The starting design was a nanobody modelled against an acidic, loop-rich patch of methylmalonyl-CoA mutase. All structures and binding effects described here were computed, not measured.

Target: MASGRHVRIMIAKLGLDGHDRGAKVLASLLRAEGYEVIYLGLYNTPEMLIQSAIQEDVDMVGISFHSGEHLTLTPLVMQELHKQEADDLPVIIGGIIPPEDEEKLLEMGVSRVFRGSLAREVIEYLDDYFSTKGP

Starting design: QVQLVESGGGLVQAGGSLRLSCAASGRTSNIPRMGWFRRAPGKEREFVATINLQIGSTNYTDSVKGRFTISRDHAKNTVSLQMNSLRPEDTAVYYCAAGRRKYRYTSEERYDYWGQGTRVTVSA

Structure prediction before any mutation:
């Protein structure tokens, strides 16, 4: 399953959110599952995130939120995707997300929201997503 | 090391249809995107349509939306452009392009390989 996958995923945190332990652990676990993971780190702007994703030609972007900025910053991410003609790049969101905000994020075009999810749940989603969406 | 060969150009009356084809050969396994550009007499080459070969998503310049359809032949490394309701302003040399980059698909520099072009003339 893991070797030969060739799926590249970017993981990042945006804004002033300094809570990076979960995102780093997820990145490590995804690498162990055979995904190529680019961990972009902390304090990125939406523009920096998307420009980097395009430069690295990634297959998916994951954003981890822990400080309540998800409704403010996600529209800017989606706007930059459109500006860069990258509308078909899926975005997933995780971290501390109130239940009432999940539908709002999906309506913005986010592909999946993980509210306090274990890494296994994210891995299972990715395995399913890329096993059925490949050429 | 990718070679692109267009076919299907010609002369057609306004309101008519043409189907362009682009056959790709060579090292095509890492080509996620193909598209069509065109150059009208006296103008710069412009984006027409593109398809993401990985997921099948398509995009078009506004002036051709609803009239042109880009598609992939799943049996071959061939991309087609079905052009319906043709207008004299669609007269151009049409170029097939293929790129190793998925994004910023209206920018010519994102496409690494180009065909020689096929001429389409739409008479009034």
């Amino acid at each position: 399953m893991a070797s030969g996958r060739h799926v590249r995923i970017m993981i990042a945190k945006l804004g002033l959110d300094g809570h990076d332990r979960g995102a780093k652990v997820l990145a490590s676990l995804l690498r162990a599952e055979g995904y190529e993971v680019i961990y972009l780190g902390l304090y990125n702007t939406p523009e920096m995130l998307i420009q980097s994703a395009i430069q690295e030609d990634v297959d998916m972007v994951g954003i981890s939120f822990h400080s309540g900025e998800h409704l403010t910053l996600t529209p800017l991410v989606m706007q930059e995707l459109h500006k860069q003609e990258a509308d078909d790049l899926p975005v997933i969101i995780g971290g501390i997300i109130p239940p009432e905000d999940e539908e709002k994020l999906l309506e913005m075009g986010v592909s999946r929201v993980f509210r306090g999810s274990l890494a296994r749940e994210v891995i299972e989603y990715l395995d399913d997503y890329f096993s059925t969406k490949g050429p | 090391q990718v070679q692109l060969v267009e076919s299907g150009g010609g002369l057609v009356q306004a309101g008519g249809s043409l189907r362009l084809s682009c056959a790709a050969s060579g090292r095509t396994s890492n080509i996620p995107r193909m598209g069509w550009f065109r150059r009208a007499p006296g103008k710069e080459r412009e984006f027409v349509a593109t398809i993401n070969l990985q997921i099948g998503s398509t995009n078009y310049t506004d002036s051709v939306k609803g009239r042109f359809t880009i598609s992939r032949d799943h049996a071959k490394n061939t991309v087609s452009l079905q052009m319906n309701s043709l207008r004299p302003e669609d007269t151009a040399v049409y170029y097939c392009a293929a790129g190793r980059r998925k994004y910023r698909y209206t920018s010519e520099e994102r496409y690494d390989y180009w065909g020689q072009g096929t001429r389409v003339t739409v008479s009034a």

Numbering runs sequentially along each chain. The binder's Arg33 in CDR1 and Asn52, Ile55 and Ser57 in CDR2 surrounded target Asp88. CDR3 residues 102–106 stretched from target Asp57 and Asp59 to Glu85, with binder Tyr103 resting against hydrophobic side chains. Each candidate carried replacements in the binder and was compared with the reference, the best design so far.

## Candidate 1: N52S+Y105G

Asn52 had hydrogen-bonded to target Asp88, while Tyr105 lay against target Glu85 and bonded to it through the backbone. The candidate was a much poorer predicted binder. It could not be placed reliably; shortening one contact residue and stripping another may have removed too much support.

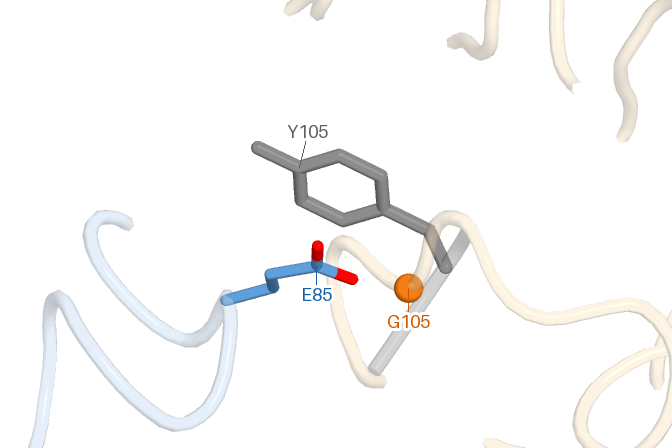
Y105G overlaid on the reference pose beside target Glu85, with the old side chain gray, the replacement orange and the target blue. Throughout, dashed lines are the polar contacts of just the one model drawn; the text follows the consensus of the predictions, so the two can differ.

## Candidate 2: S57R+Y103W

Ser57 had hydrogen-bonded to target Asp88. Tyr103 had touched target Ile54, Ala86 and Leu89 and bonded to the Val58 backbone. The modelled interaction became far weaker. No dependable pose emerged, perhaps because the larger side chains did not fit.

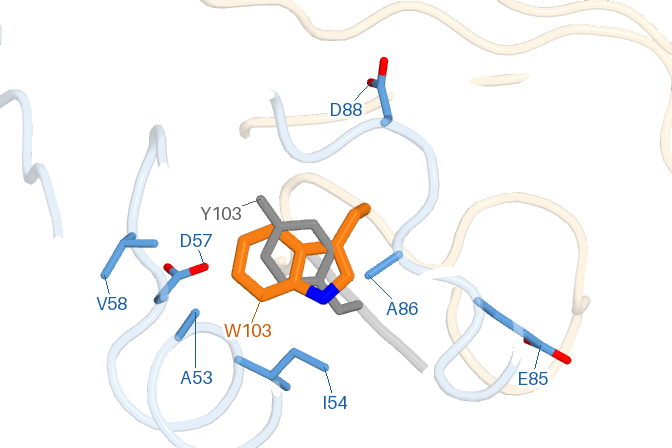
Y103W among target residues including Ile54, Val58 and Ala86.

## Candidate 3: R101K+R104H

Arg101 had only grazed target Gln55 and Asp57, and Arg104 had paired backbone to backbone with target Glu85. These replacements were predicted to strengthen binding, and the candidate became the reference. Lys101 settled against target Asp57, while His104 kept the backbone bond, which needs no particular side chain. Either replacement could have supplied the gain.

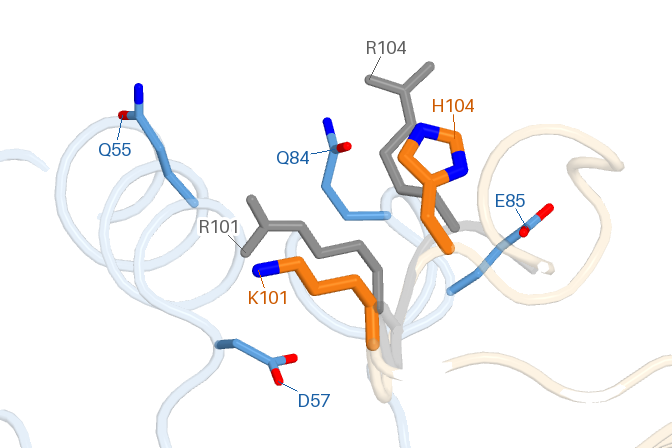
R101K+R104H near target Gln55, Asp57, Gln84 and Glu85.

## Candidate 4: K102R+Y105R

Lys102 had formed salt bridges with target Asp57 and Asp59, and Tyr105 had leaned on target Glu85. Predicted binding fell sharply. Without a trustworthy pose the cause stayed unclear, but extra positive charge was apparently not enough for this acidic surface.

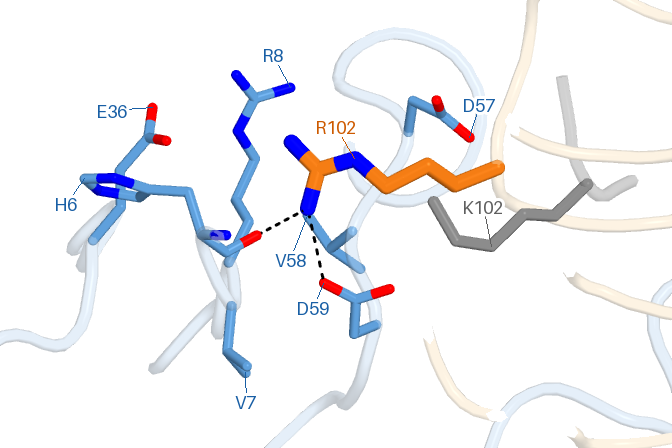
K102R near target residues including Asp57, Val58 and Asp59.

## Candidate 5: R33K+N59T

Arg33 had made a salt bridge to target Asp88, whereas binder Asn59 had no lasting contact. The result was a far poorer predicted binder, with an uncertain placement. Lysine kept the charge but may have lacked arginine's reach and forked hydrogen-bonding tip, although N59T could also have contributed.

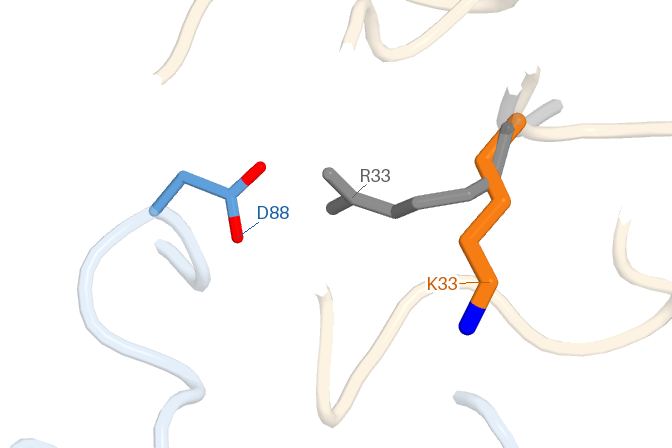
R33K beside target Asp88.

## Candidate 6: H104G+T106S

Both old residues had bonded to target Glu85 through their backbones, and Thr106 had added a side-chain hydrogen bond and packing. The modelled interaction grew stronger, so both replacements were carried forward. Gly104 and Ser106 preserved those hydrogen bonds, though threonine's packing disappeared. Close contact with target Asp57 shifted from binder Lys101 to Lys102. Smaller residues may have let the loop settle more comfortably.

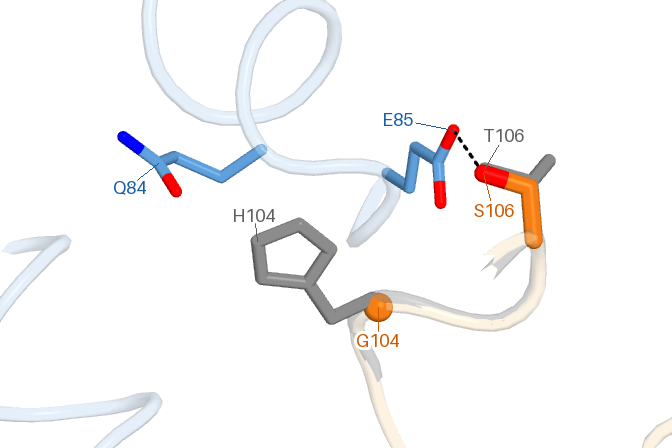
H104G+T106S beside target Gln84 and Glu85.

## Candidate 7: K102R+Y105R

This pair returned on the new reference, where Lys102 pressed against target Asp57 besides bridging both aspartates, and Tyr105 still met target Glu85. It was again predicted to weaken binding greatly. No reliable pose formed, suggesting that smaller neighbours had not made the two arginines easier to accommodate.

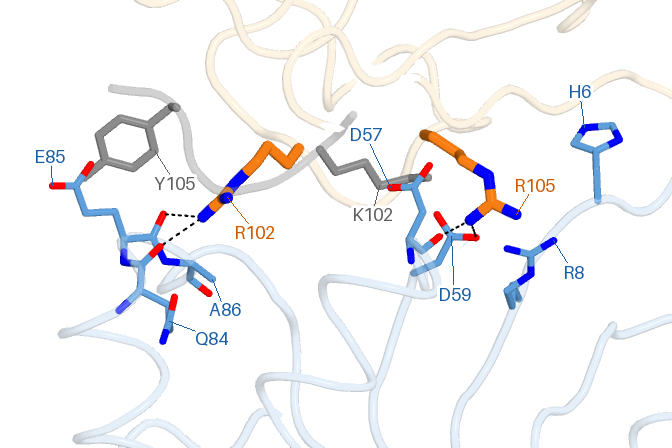
K102R+Y105R with target residues including Asp57, Asp59 and Glu85.

## Candidate 8: R33Y+Y105K

Arg33 had paired with target Asp88, and Tyr105 with target Glu85. Modelled binding was much weaker, and the arrangement remained unresolved. Tyrosine could not supply the salt bridge, and lysine may have been a poor substitute for a broad ring.

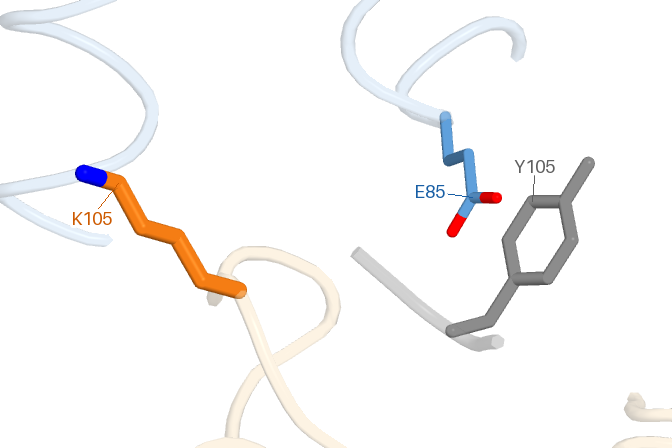
Y105K overlaid on the reference pose beside target Glu85.

## Candidate 9: R100E+Y105V

Arg100 had brushed target Asp57, while Tyr105 had packed against target Glu85. This candidate was a poorer predicted binder. Val105 retained both the packing and the backbone bond, and Glu100 remained peripheral. Repulsion from target Asp57 or valine's smaller surface could have explained the decline.

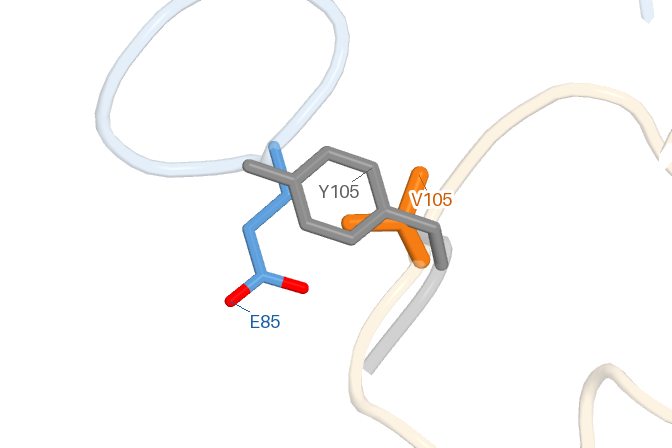
Y105V beside target Glu85.

## Candidate 10: Q54N+K102R

Binder Gln54 had made no persistent contact, while Lys102 had engaged target Asp57 and Asp59. The modelled interaction weakened. Arg102 kept both salt bridges, added a bond to the target's Val58 backbone and shifted its packing from Asp57 to Asp59. These contacts did not explain the loss.

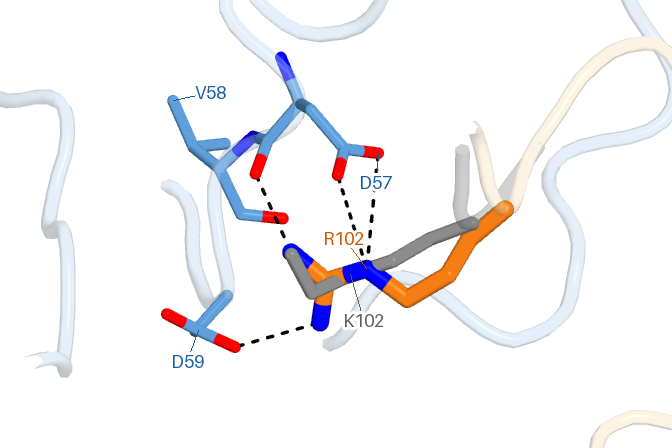
K102R beside target Asp57, Val58 and Asp59.

## Candidate 11: N52S+Y103T

Asn52 had bonded to target Asp88. Tyr103 had nestled among target Ile54, Asp57, Ala86, Asp88 and Leu89 while bonding to Val58. The pair was predicted to weaken binding severely. No convincing pose remained, and threonine was probably too short to fill the ring's place.

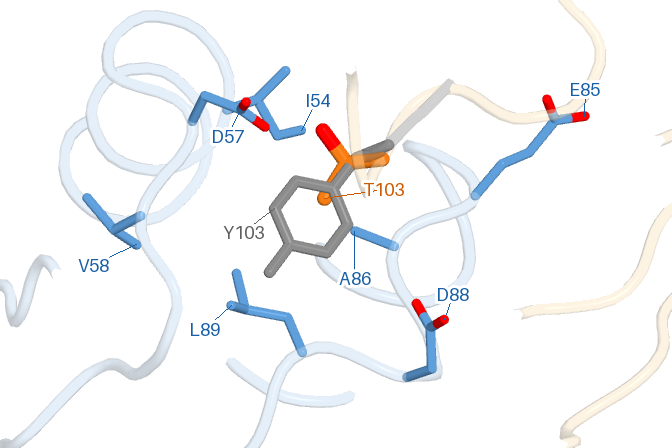
Y103T among target residues including Ile54, Val58, Ala86 and Leu89.

## Candidate 12: R100H+K101R

Arg100 and Lys101 had both made only glancing contact with target Asp57. The candidate was a better predicted binder and became the reference. His100 and the restored Arg101 stayed just as marginal, so the contacts offered no explanation.

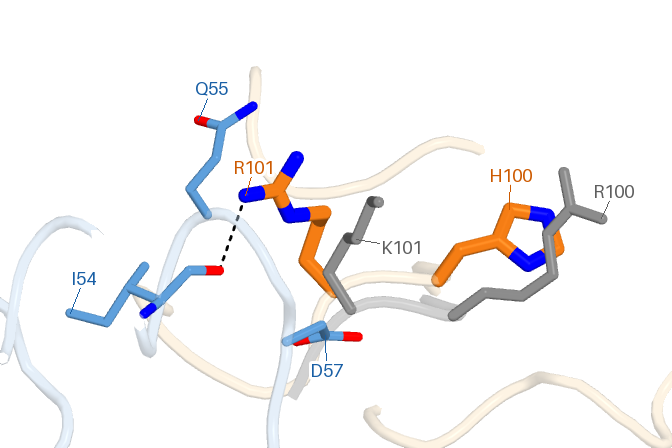
R100H+K101R near target Ile54, Gln55 and Asp57.

## Candidate 13: L53W+Y105L

Leu53 had skimmed target Pro135, and Tyr105 had rested on target Glu85. Predicted binding weakened greatly. Trp53 gained no firmer contact, and Leu105 kept its backbone bond but lost the packing. Binder Gly104 also lost its bond to target Glu85, and Tyr103 its packing against target Asp88, suggesting a wider disturbance of CDR3.

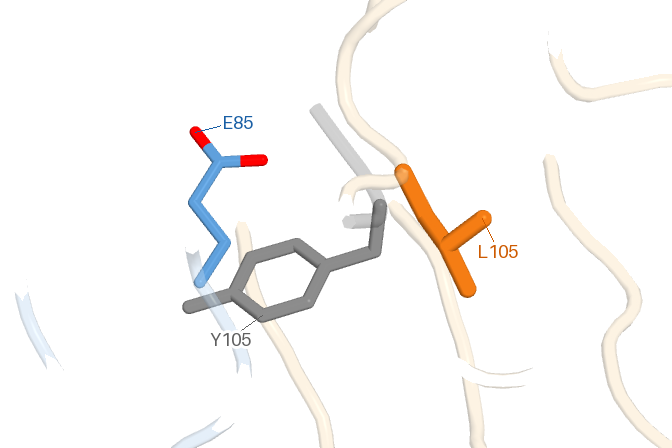
Y105L beside target Glu85.

## Candidate 14: N52S+Y103L

Asn52 had bonded to target Asp88, while Tyr103 had combined hydrophobic packing with a bond to target Val58. A far poorer predicted binder resulted. Ser52 scarcely reached Asp88. Leu103 retained most packing and gained a backbone bond to target Asp57, but lost the Val58 bond. Binder Arg101 gained packing on that aspartate, while Tyr105 lost its bond to target Glu85. The lost hydrogen bonds probably outweighed the gains.

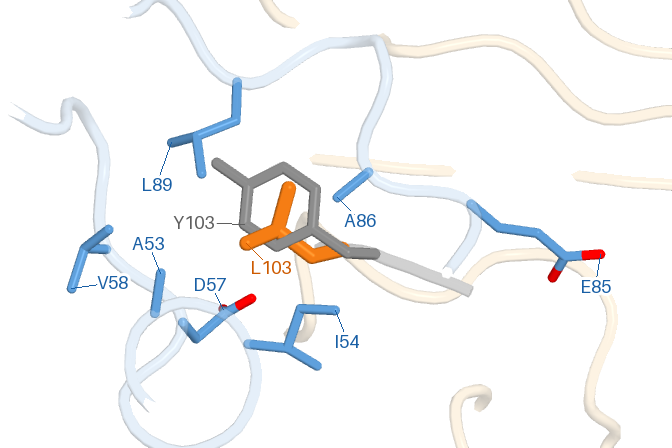
Y103L among target residues including Ile54, Asp57, Val58 and Leu89.

## Candidate 15: S57A+Y105S

Ser57 had hydrogen-bonded to target Asp88, and Tyr105 had lain along target Glu85. The modelled interaction became much weaker, with no secure placement. Losing the hydroxyl at 57, the ring at 105, or both was a plausible cause.

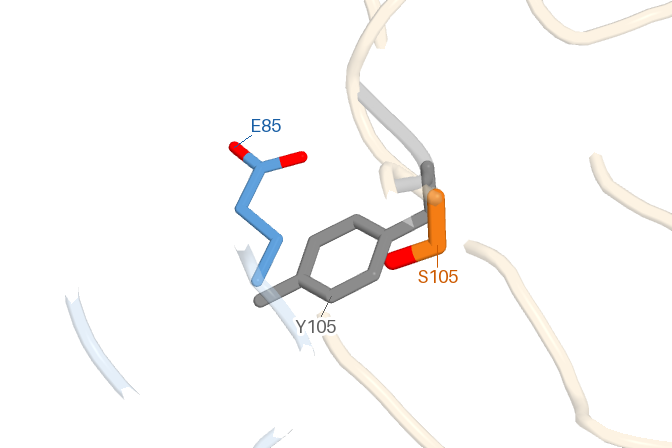
Y105S overlaid on the reference pose beside target Glu85.

## Candidate 16: Y103T+S106R

Tyr103 had occupied the target's hydrophobic patch, and Ser106 had hydrogen-bonded to target Glu85. These replacements were predicted to weaken binding drastically. The pose was uncertain, but threonine may have left a gap while arginine crowded a site suited to small residues.

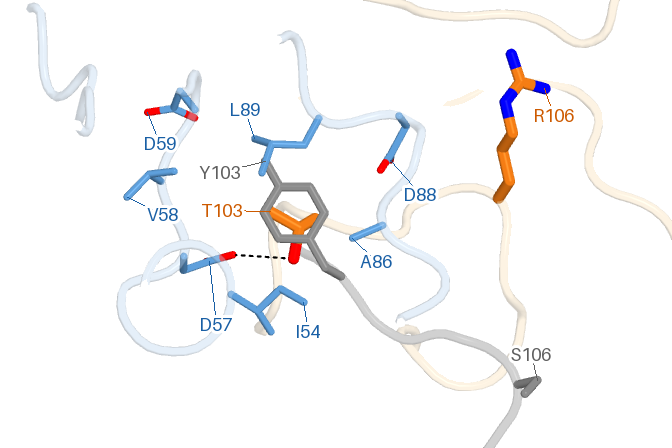
Y103T+S106R with target residues including Ile54, Val58, Ala86 and Leu89.

## Candidate 17: R101H+Y103F

Arg101 had lightly touched target Asp57, while Tyr103 had bonded to target Val58 from the hydrophobic patch. This was a much poorer predicted binder. His101 stayed peripheral. Phe103 kept most packing but lost the Val58 bond, and binder Lys102 lost its salt bridge to target Asp57. The missing hydroxyl was a likely cause, though its effect was not separated from that of R101H.

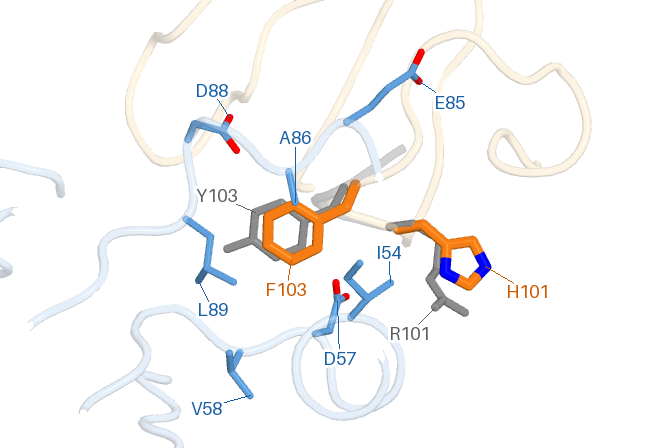
R101H+Y103F with target residues including Ile54, Asp57, Val58 and Leu89.

## What the predictions favored

Candidate 12 was the best design overall, differing from the start by R100H+R104G+T106S. It was a far better predicted binder than the starting design, although confidence in its modelled interface was moderate.

Final design: QVQLVESGGGLVQAGGSLRLSCAASGRTSNIPRMGWFRRAPGKEREFVATINLQIGSTNYTDSVKGRFTISRDHAKNTVSLQMNSLRPEDTAVYYCAAGHRKYGYSSEERYDYWGQGTRVTVSA

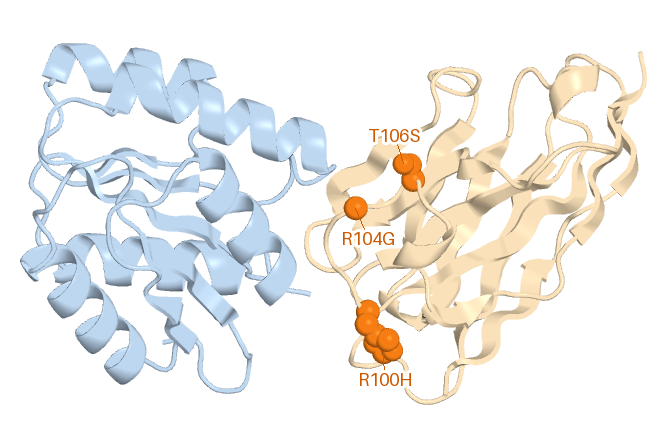
The final complex, with the target pale blue, the binder pale orange and the side chains differing from the start as orange spheres.

The predictions favored a binder that met the target's acidic residues with well-fitted polar groups. Target Asp88 was best served by an arginine at binder position 33, hydrogen-bonding Asn52 and Ser57, and packing from Ile55, which was never varied. Binder Lys102 supplied the charge for target Asp57 and Asp59. Position 103 favored tyrosine, offering a ring to target Ile54, Ala86 and Leu89 and a hydroxyl to the Val58 backbone. Along target Glu85, the preferred combination was glycine at 104, tyrosine at 105 and a small hydroxyl-bearing residue at 106.

Predicted gains came from replacements at 100, 101, 104 and 106 that preserved this network. Because replacements came in pairs, individual preferences remained inferences. Still, the predictions argued against disturbing the partners of target Asp88, replacing Tyr103 or Tyr105, or treating lysine and arginine as interchangeable at the salt bridges.